The binder covered a mostly helical surface of Cmr5, a CRISPR type III-B/RAMP module-associated protein from a Blastocatellia bacterium. The patch combined alanines, leucines and a phenylalanine with a glutamine and several charged side chains, and its partner was a 70-residue minibinder.

Target sequence: MLTRSQKLAQLVYEKVSAHGDRSKDEKDKYGAMAQKLPVLVRTAGLAQAIAFLEAKSKSKGGEMNGHLLKDLSGVLGLSSEEFVRKCREVELIGYLRLTQDVLAALLWFKRFSVSVLEDK

Starting binder: MSLLEFAFERSLSGLLFIVRMEGKSEEEVRDAERRARRAYRDGRREHGDPNAVLRQVLDQNYQILNEIFQ

Here is the predicted structure of the unmutated complex.
């Protein structure tokens, strides 16, 4: 029987490991943002962190940031468009809950980006 | 300080943190701040609901980041 945290970890692992055969450069880009993003959420707030991620995904060379945004959104059961929009909603309880859900998922994105995608 | 004002100042701090972290010029940081503060002032005049003011501010922060990093 899997706890809620263990079910979340399994979903994130599946998303991250799908990038395992990409080039070192692609994996490094995905991993760098995955390690940076939880700090950005805590420091700058969910709305600013996700807006930054989306802006970087649209810039030249930002494809792996787009994959991270899509993967994170998918773990939360949302399309990227739905997720970005939700991060700008300010109904107090819903926003705080979304922030906590995002941080819980990002813990696993950070961990698996290191363990699965980085060379040892 | 009101709850709304506190939430705005926190959102502004977060916006400027990101802009500075990515190495943007002092002029770009000041422009981002001016635009965010304008959105807050305009929101305060246009809305009685604090949530509507914050949504306007967050929408402007979103636009600022898209412009700066595109």
């Amino acid at each position: 029987m899997l706890t809620r945290s263990q079910k979340l970890a399994q979903l994130v692992y599946e998303k991250v490991s799908a990038h395992g055969d990409r080039s070192k450069d692609e994996k490094d880009k995905y991993g760098a943002m995955a390690q940076k993003l939880p700090v950005l959420v805590r420091t700058a707030g969910l709305a600013q962190a996700i807006a930054f991620l989306e802006a970087k995904s649209k810039s030249k060379g930002g494809e792996m940031n787009g994959h991270l945004l899509k993967d994170l959104s998918g773990v939360l059961g949302l399309s990227s468009e739905e997720f970005v929009r939700k991060c700008r909603e300010v109904e107090l309880i819903g926003y705080l809950r979304l922030t906590q859900d995002v941080l819980a998922a990002l813990l696993w994105f950070k961990r698996f980006s290191v363990s699965v995608l980085e060379d040892k | 300080m009101s709850l709304l004002e506190f939430a705005f100042e926190r959102s502004l701090s977060g916006l400027l943190f990101i802009v500075r972290m990515e190495g943007k010029s002092e002029e770009e940081v000041r422009d981002a701040e001016r635009r965010a503060r304008r959105a807050y002032r305009d929101g305060r005049r246009e809305h009685g609901d604090p949530n509507a003011v914050l949504r306007q501010v967050l929408d402007q922060n979103y636009q600022i980041l898209n412009e700066i990093f595109q």

All structures and binding effects here were computed from modelled interfaces, and none was measured.

At the start, binder helix 1 laid F17, I18, M21 and E22 across the target stretch from K36 to K56. Binder helix 3 ran alongside, from N51 against target V90 to F69 against target F52 and K56. Each design was built on and compared with the best one so far, which I call the template.

## Design 1: E22Q

With E22Q in place, the template was predicted to be the better binder. E22, in binder helix 1, had formed salt bridges with target K36 and K56 while resting against target F52. Glutamine kept the F52 contact but lost both bridges. The two side chains are nearly the same size, so the missing negative charge was the likely cost. The swap was dropped.

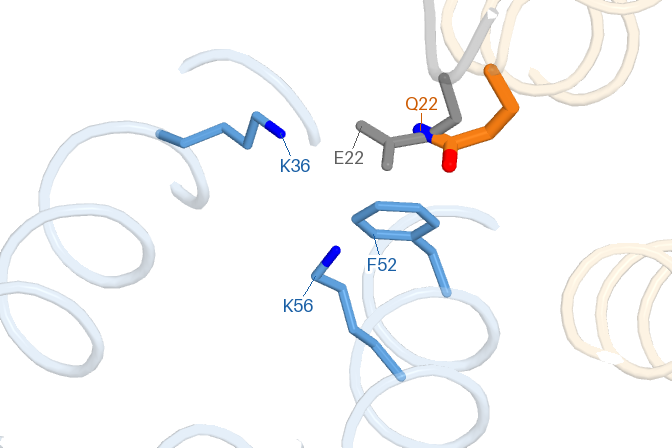
E22Q, with the old side chain in gray, the new one in orange and target K36, F52 and K56 in blue. Only one of the repeated predictions is pictured each time, with dashes for its possible hydrogen bonds; the text goes by what most predictions agree on, which may be fewer bonds.

## Design 2: E22M

For the E22M variant, predicted binding was far weaker than the template's. Methionine could in principle suit the ring of target F52, but like glutamine it has no charge to offer the lysines. The complex could not be modelled reliably, so that explanation is an inference. E22 stayed.

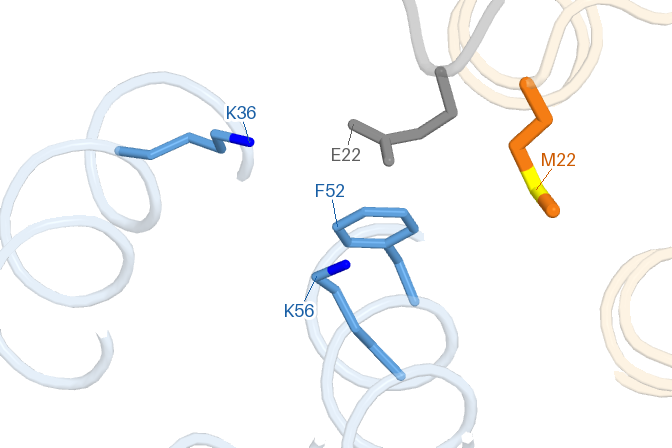
E22M beside target K36, F52 and K56.

## Design 3: N51H

N51H against the template gave the predicted advantage to the template. In binder helix 3, asparagine had leaned on target V90, whereas histidine leaned on target loop residue E91. The bulkier ring may have fitted this end of the interface less well, and it was not kept.

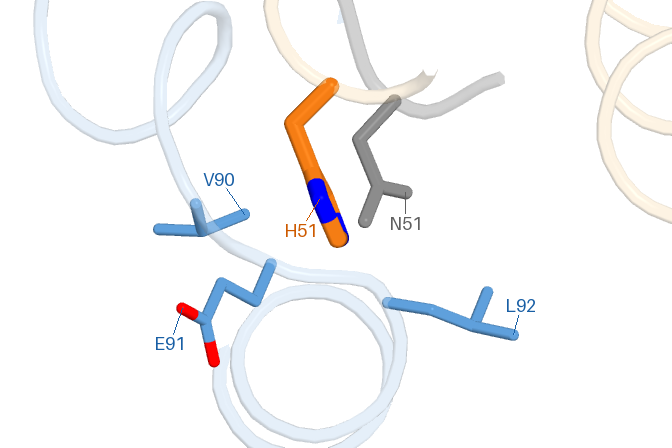
N51H with target V90, E91 and L92.

## Design 4: I18F and Q70W

Combining I18F and Q70W led to a large loss in predicted affinity. I18, in binder helix 1, had nestled against target A44, Q48 and F52, and phenylalanine reached target L40 and A49 as well. At the binder's tail, tryptophan touched target A55 where glutamine had touched K58.

Although some contacts appeared elsewhere, binder M21 lost target L40, and binder E22 lost target F52 and its bridge to K36. The larger ring at 18 may have displaced its neighbours, but neither swap was tested alone. Both were dropped.

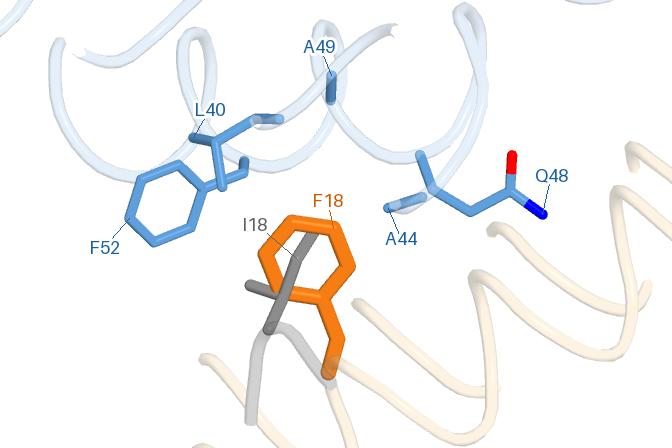
I18F among target L40, A44, Q48, A49 and F52.

## Design 5: L15Y

The L15Y swap sharply decreased the binder's predicted affinity. L15, in binder helix 1, had only grazed target Q48, and the variant gave no dependable pose. Tyrosine may have been too bulky, but the contacts did not explain a drop this large. Leucine was retained.

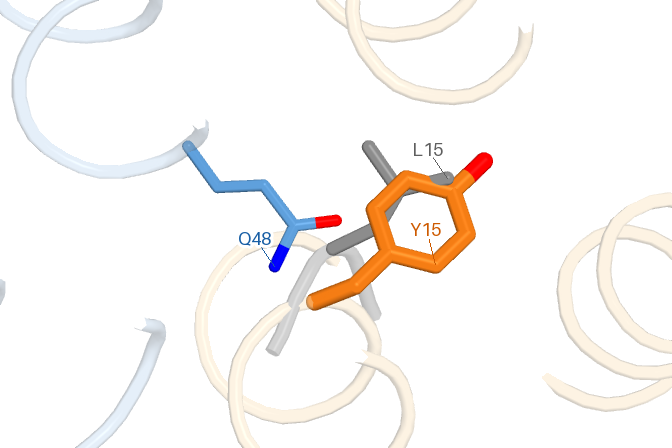
L15Y near target Q48.

## Design 6: L58H and N66Q

With L58H and N66Q together, the design was predicted to outperform the template. Both sat in binder helix 3. Leucine at 58 had contacted target A47, R88 and V90, and histidine kept A47 and R88 while trading V90 for Y95. Glutamine at 66 lay against target A55, as asparagine had.

Elsewhere, binder L3 met target L92, binder N51 gained target E91 and a hydrogen bond to the L92 backbone, and binder L54 left target V90. A polar aromatic ring plausibly suits a site lined by arginine and tyrosine, though the gain cannot be assigned to either swap alone. This design became the template.

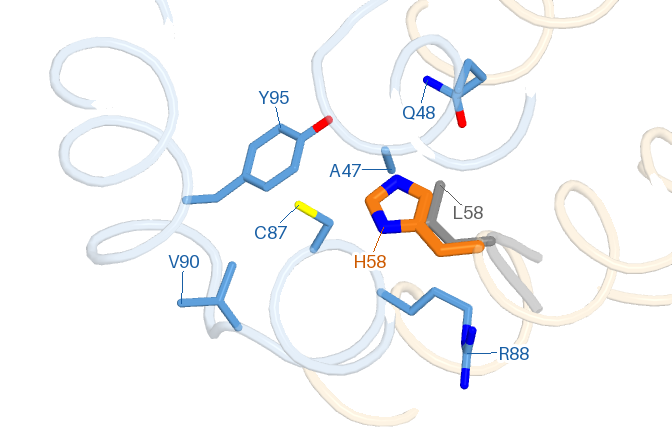
L58H with target A47, R88, V90 and Y95 among its neighbours.

## Design 7: D59A

Predicted binding of the D59A variant was stronger than the template's. That came despite giving up a salt bridge between binder helix 3 and target R88, which alanine scarcely reached. Binder F17 also picked up contact with target L40. Exposed salt bridges often contribute little, and alanine favors a helix much more than aspartate does, so a steadier helix may have outweighed the loss. D59A was carried forward.

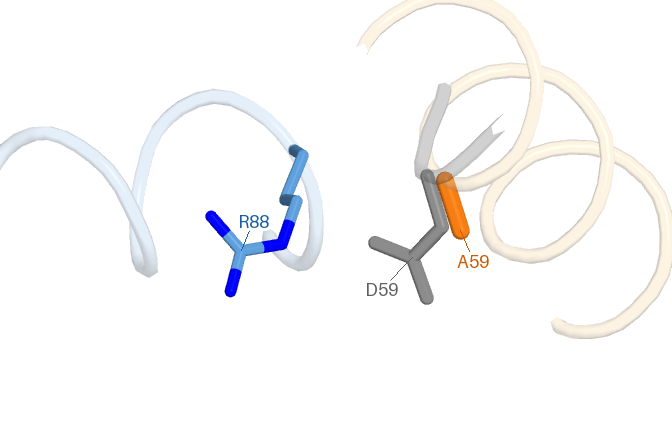
D59A next to target R88.

## Design 8: F17H and L65A

Comparing F17H plus L65A with the template, the prediction heavily favored the template. F17 in binder helix 1 had covered target L40 and T43, and L65 in helix 3 had covered target Q48 and A51. The variant could not be placed with confidence. Stripping hydrophobic surface from both helices was probably too much, although the share of each swap is unknown. Neither was kept.

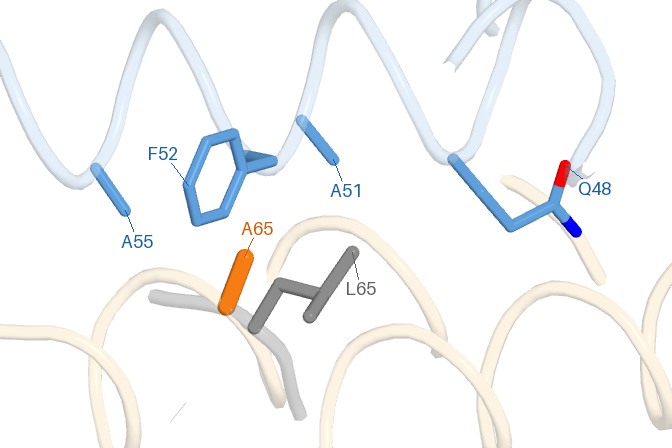
L65A facing target Q48, A51, F52 and A55.

## Design 9: M21E

M21E came out about level with the template in predicted affinity. Methionine, in binder helix 1, had lain across target K36, L40 and F52, while glutamate held no consistent contact, even with the lysine. The methionine's packing apparently mattered less than it seemed to. With no gain, M21 stayed.

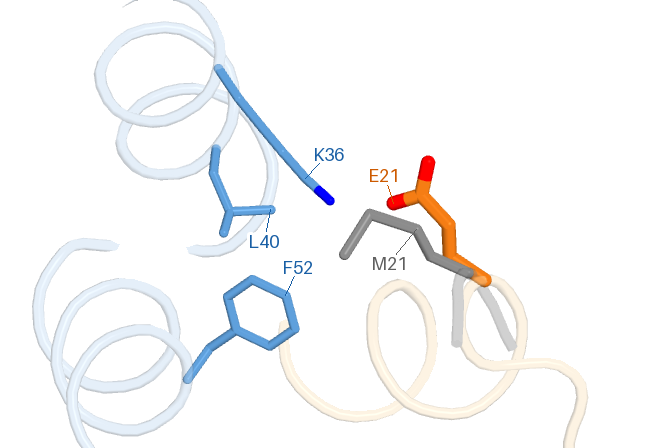
M21E alongside target K36, L40 and F52.

## Design 10: M21R and N51D

Together, M21R and N51D greatly decreased predicted affinity. In the template, binder M21 touched target K36, L40 and F52, while binder N51 touched target E91 and hydrogen-bonded to the L92 backbone. No trustworthy pose emerged for the variant. Repulsion is a reasonable guess at either site, with arginine near target K36 and aspartate near target E91, but the effects were not separated. Both swaps were discarded.

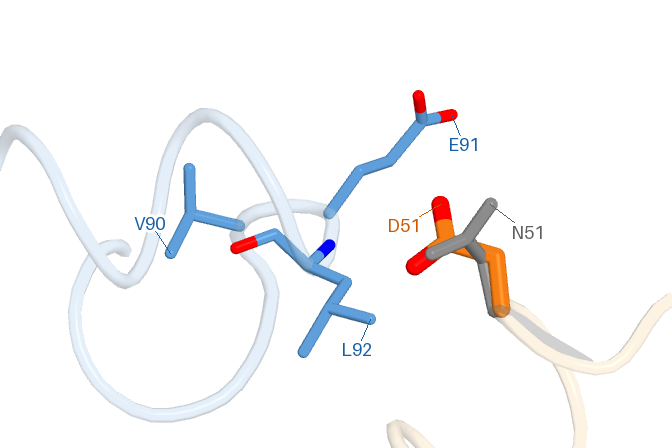
N51D, with the variant overlaid on the template's pose, near target V90, E91 and L92.

## Design 11: S11L

With S11L, the design was expected to roughly match the template. Serine, in binder helix 1, had just brushed target Q48, and the variant showed a backbone hydrogen bond to it, which needs no particular side chain. Other contacts shifted both ways: for example, binder E22 regained its bridge to target K36, while binder L3 lost target L92. The changes may have cancelled out, and the template stood.

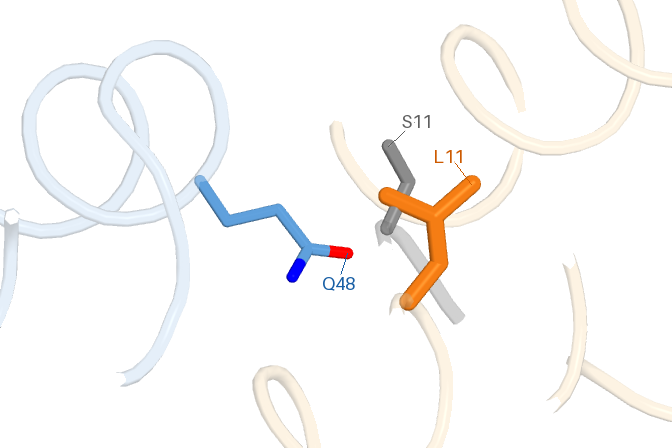
S11L near target Q48.

## Design 12: Y62K

The Y62K variant showed weaker computed binding than the template. Y62, in binder helix 3, had spread over target A51, E54, V84 and R88 and hydrogen-bonded to E54. Lysine made a salt bridge with E54 and still touched R88, but it lost A51 and V84 and put its positive charge close to the arginine. The bridge seemingly could not repay the lost ring and added repulsion, so tyrosine stayed.

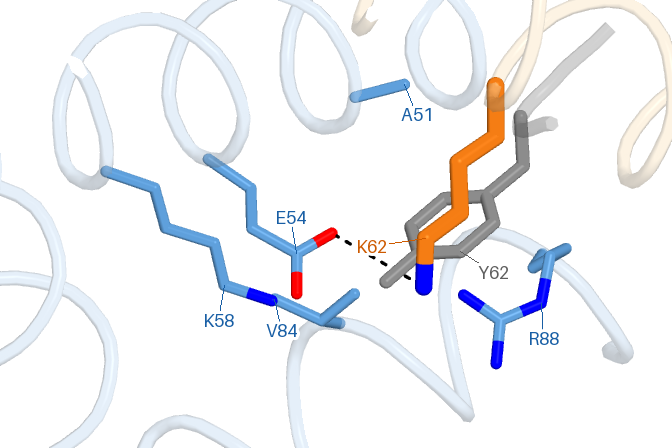
Y62K among target A51, E54, K58, V84 and R88.

## Design 13: R10E

R10E against the template was roughly a tie in predicted binding. Arginine, in binder helix 1, had only skimmed target R42, and glutamate formed no lasting contact. The position was probably too peripheral for a charge reversal to matter, and the swap was left out.

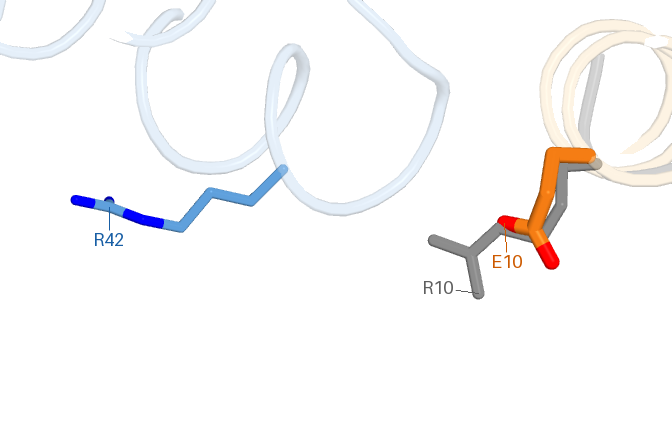
R10E near target R42.

## Design 14: S11A

S11A brought a gain in predicted affinity. Alanine made the same marginal contact with target Q48 as serine, so the contacts did not explain it. Alanine may have stabilized binder helix 1, but leucine also favors helices and had only tied, so small size would have to matter too. S11A joined the template.

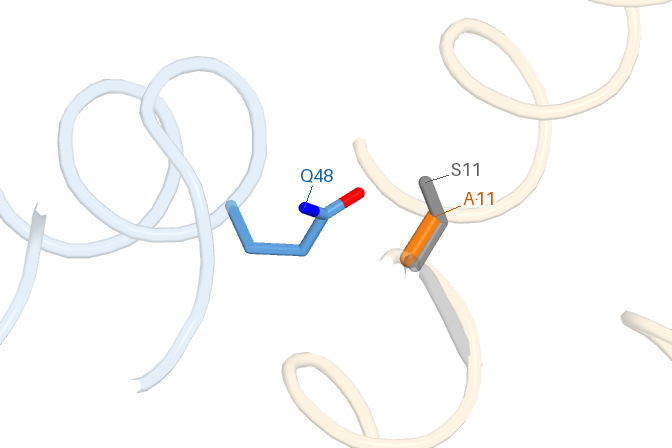
S11A beside target Q48.

## Design 15: Q63E

The Q63E swap left predicted affinity essentially unchanged. Neither side chain at this position in binder helix 3 kept any contact with the target, so the added charge presumably had little to act on. Q63 remained.

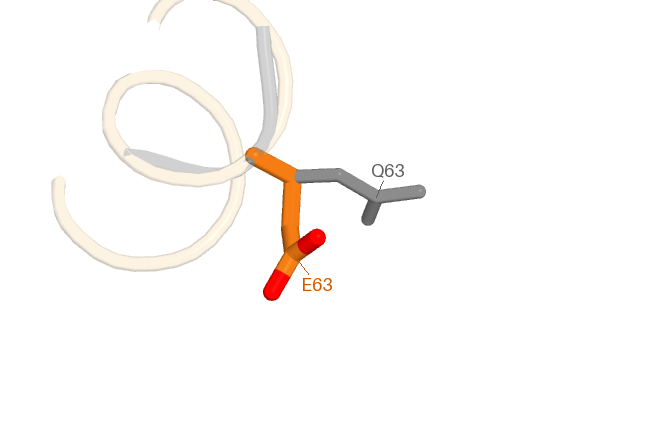
Q63E, with no target residue close enough to be drawn.

## Design 16: I18R

Once I18R was introduced, the template was predicted to be by far the better binder. Binder I18 had sat against target A44, Q48 and F52, and the arginine variant had no reliable placement. Burying a long, charged side chain there was probably costly. The earlier design containing I18F also fell sharply, which fits a preference for something compact, though it carried a second swap. I18 was kept.

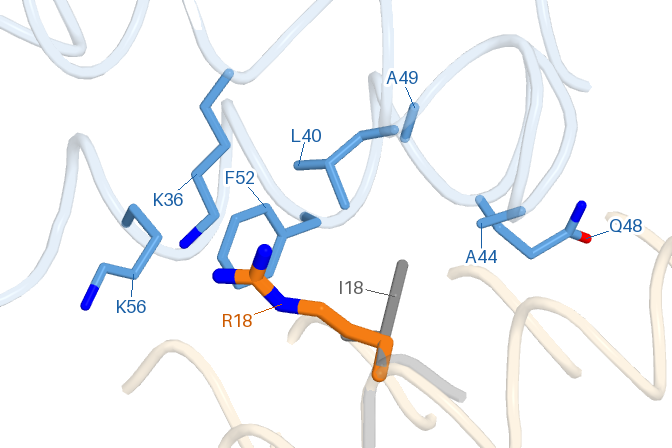
I18R, with the variant overlaid on the template's pose, among target residues including L40, A44, Q48 and F52.

## Design 17: H58N

For H58N, modelled binding was far weaker than the template's. Asparagine still touched target A47 and R88 and added a hydrogen bond to the R88 backbone, while binder L65 gained target F52. However, the contact with target Y95 vanished. Leucine had not made that contact either, which suggests that reaching Y95 was much of histidine's value. H58 stayed.

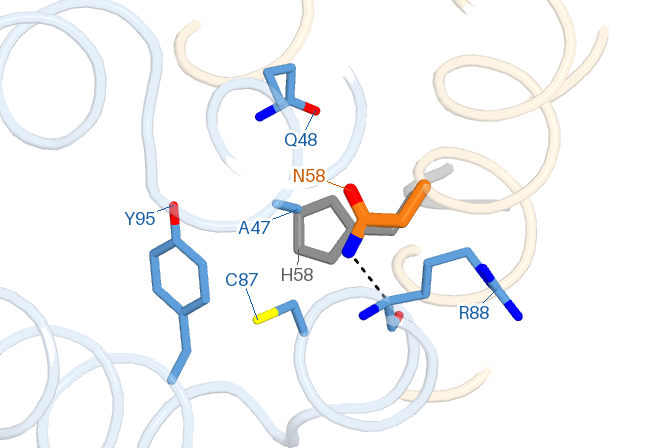
H58N with target A47, Q48, C87, R88 and Y95.

## The best design and what the target favored

Design 14 was the best overall. It carried S11A, L58H, D59A and N66Q, had a confidently modelled interface, and was predicted to bind far better than the start.

Final binder: MSLLEFAFERALSGLLFIVRMEGKSEEEVRDAERRARRAYRDGRREHGDPNAVLRQVHAQNYQILQEIFQ

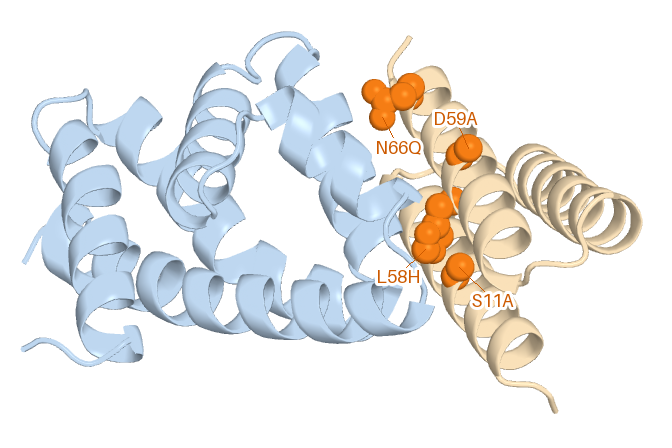
The whole final complex, with the target in pale blue, the binder in pale orange and the side chains that differ from the start as orange spheres.

On binder helix 1, the predictions favored a compact hydrophobic residue at 18 against target A44, Q48 and F52, and a negative charge at 22 beside target K56. On helix 3 they favored rings with polar groups: histidine at 58 reaching target Y95, and tyrosine at 62 spanning target A51, E54, V84 and R88. Asparagine was preferred at 51, where it bonded to the target L92 backbone. Binder N61, L65, Q66 and F69 completed the surface along target Q48 to K56, though none was tested alone. Alanine was favored at the marginal binder positions 11 and 59, and glutamate was tolerated at 10, 21 and 63.

The predictions argued against neutralizing binder position 22, and against arginine at 18, tyrosine at 15, histidine at 51, asparagine at 58 or lysine at 62. They also disfavored removing hydrophobic surface at 17 and 65 together. Where a ring was traded for a new salt bridge or hydrogen bond, they preferred the ring.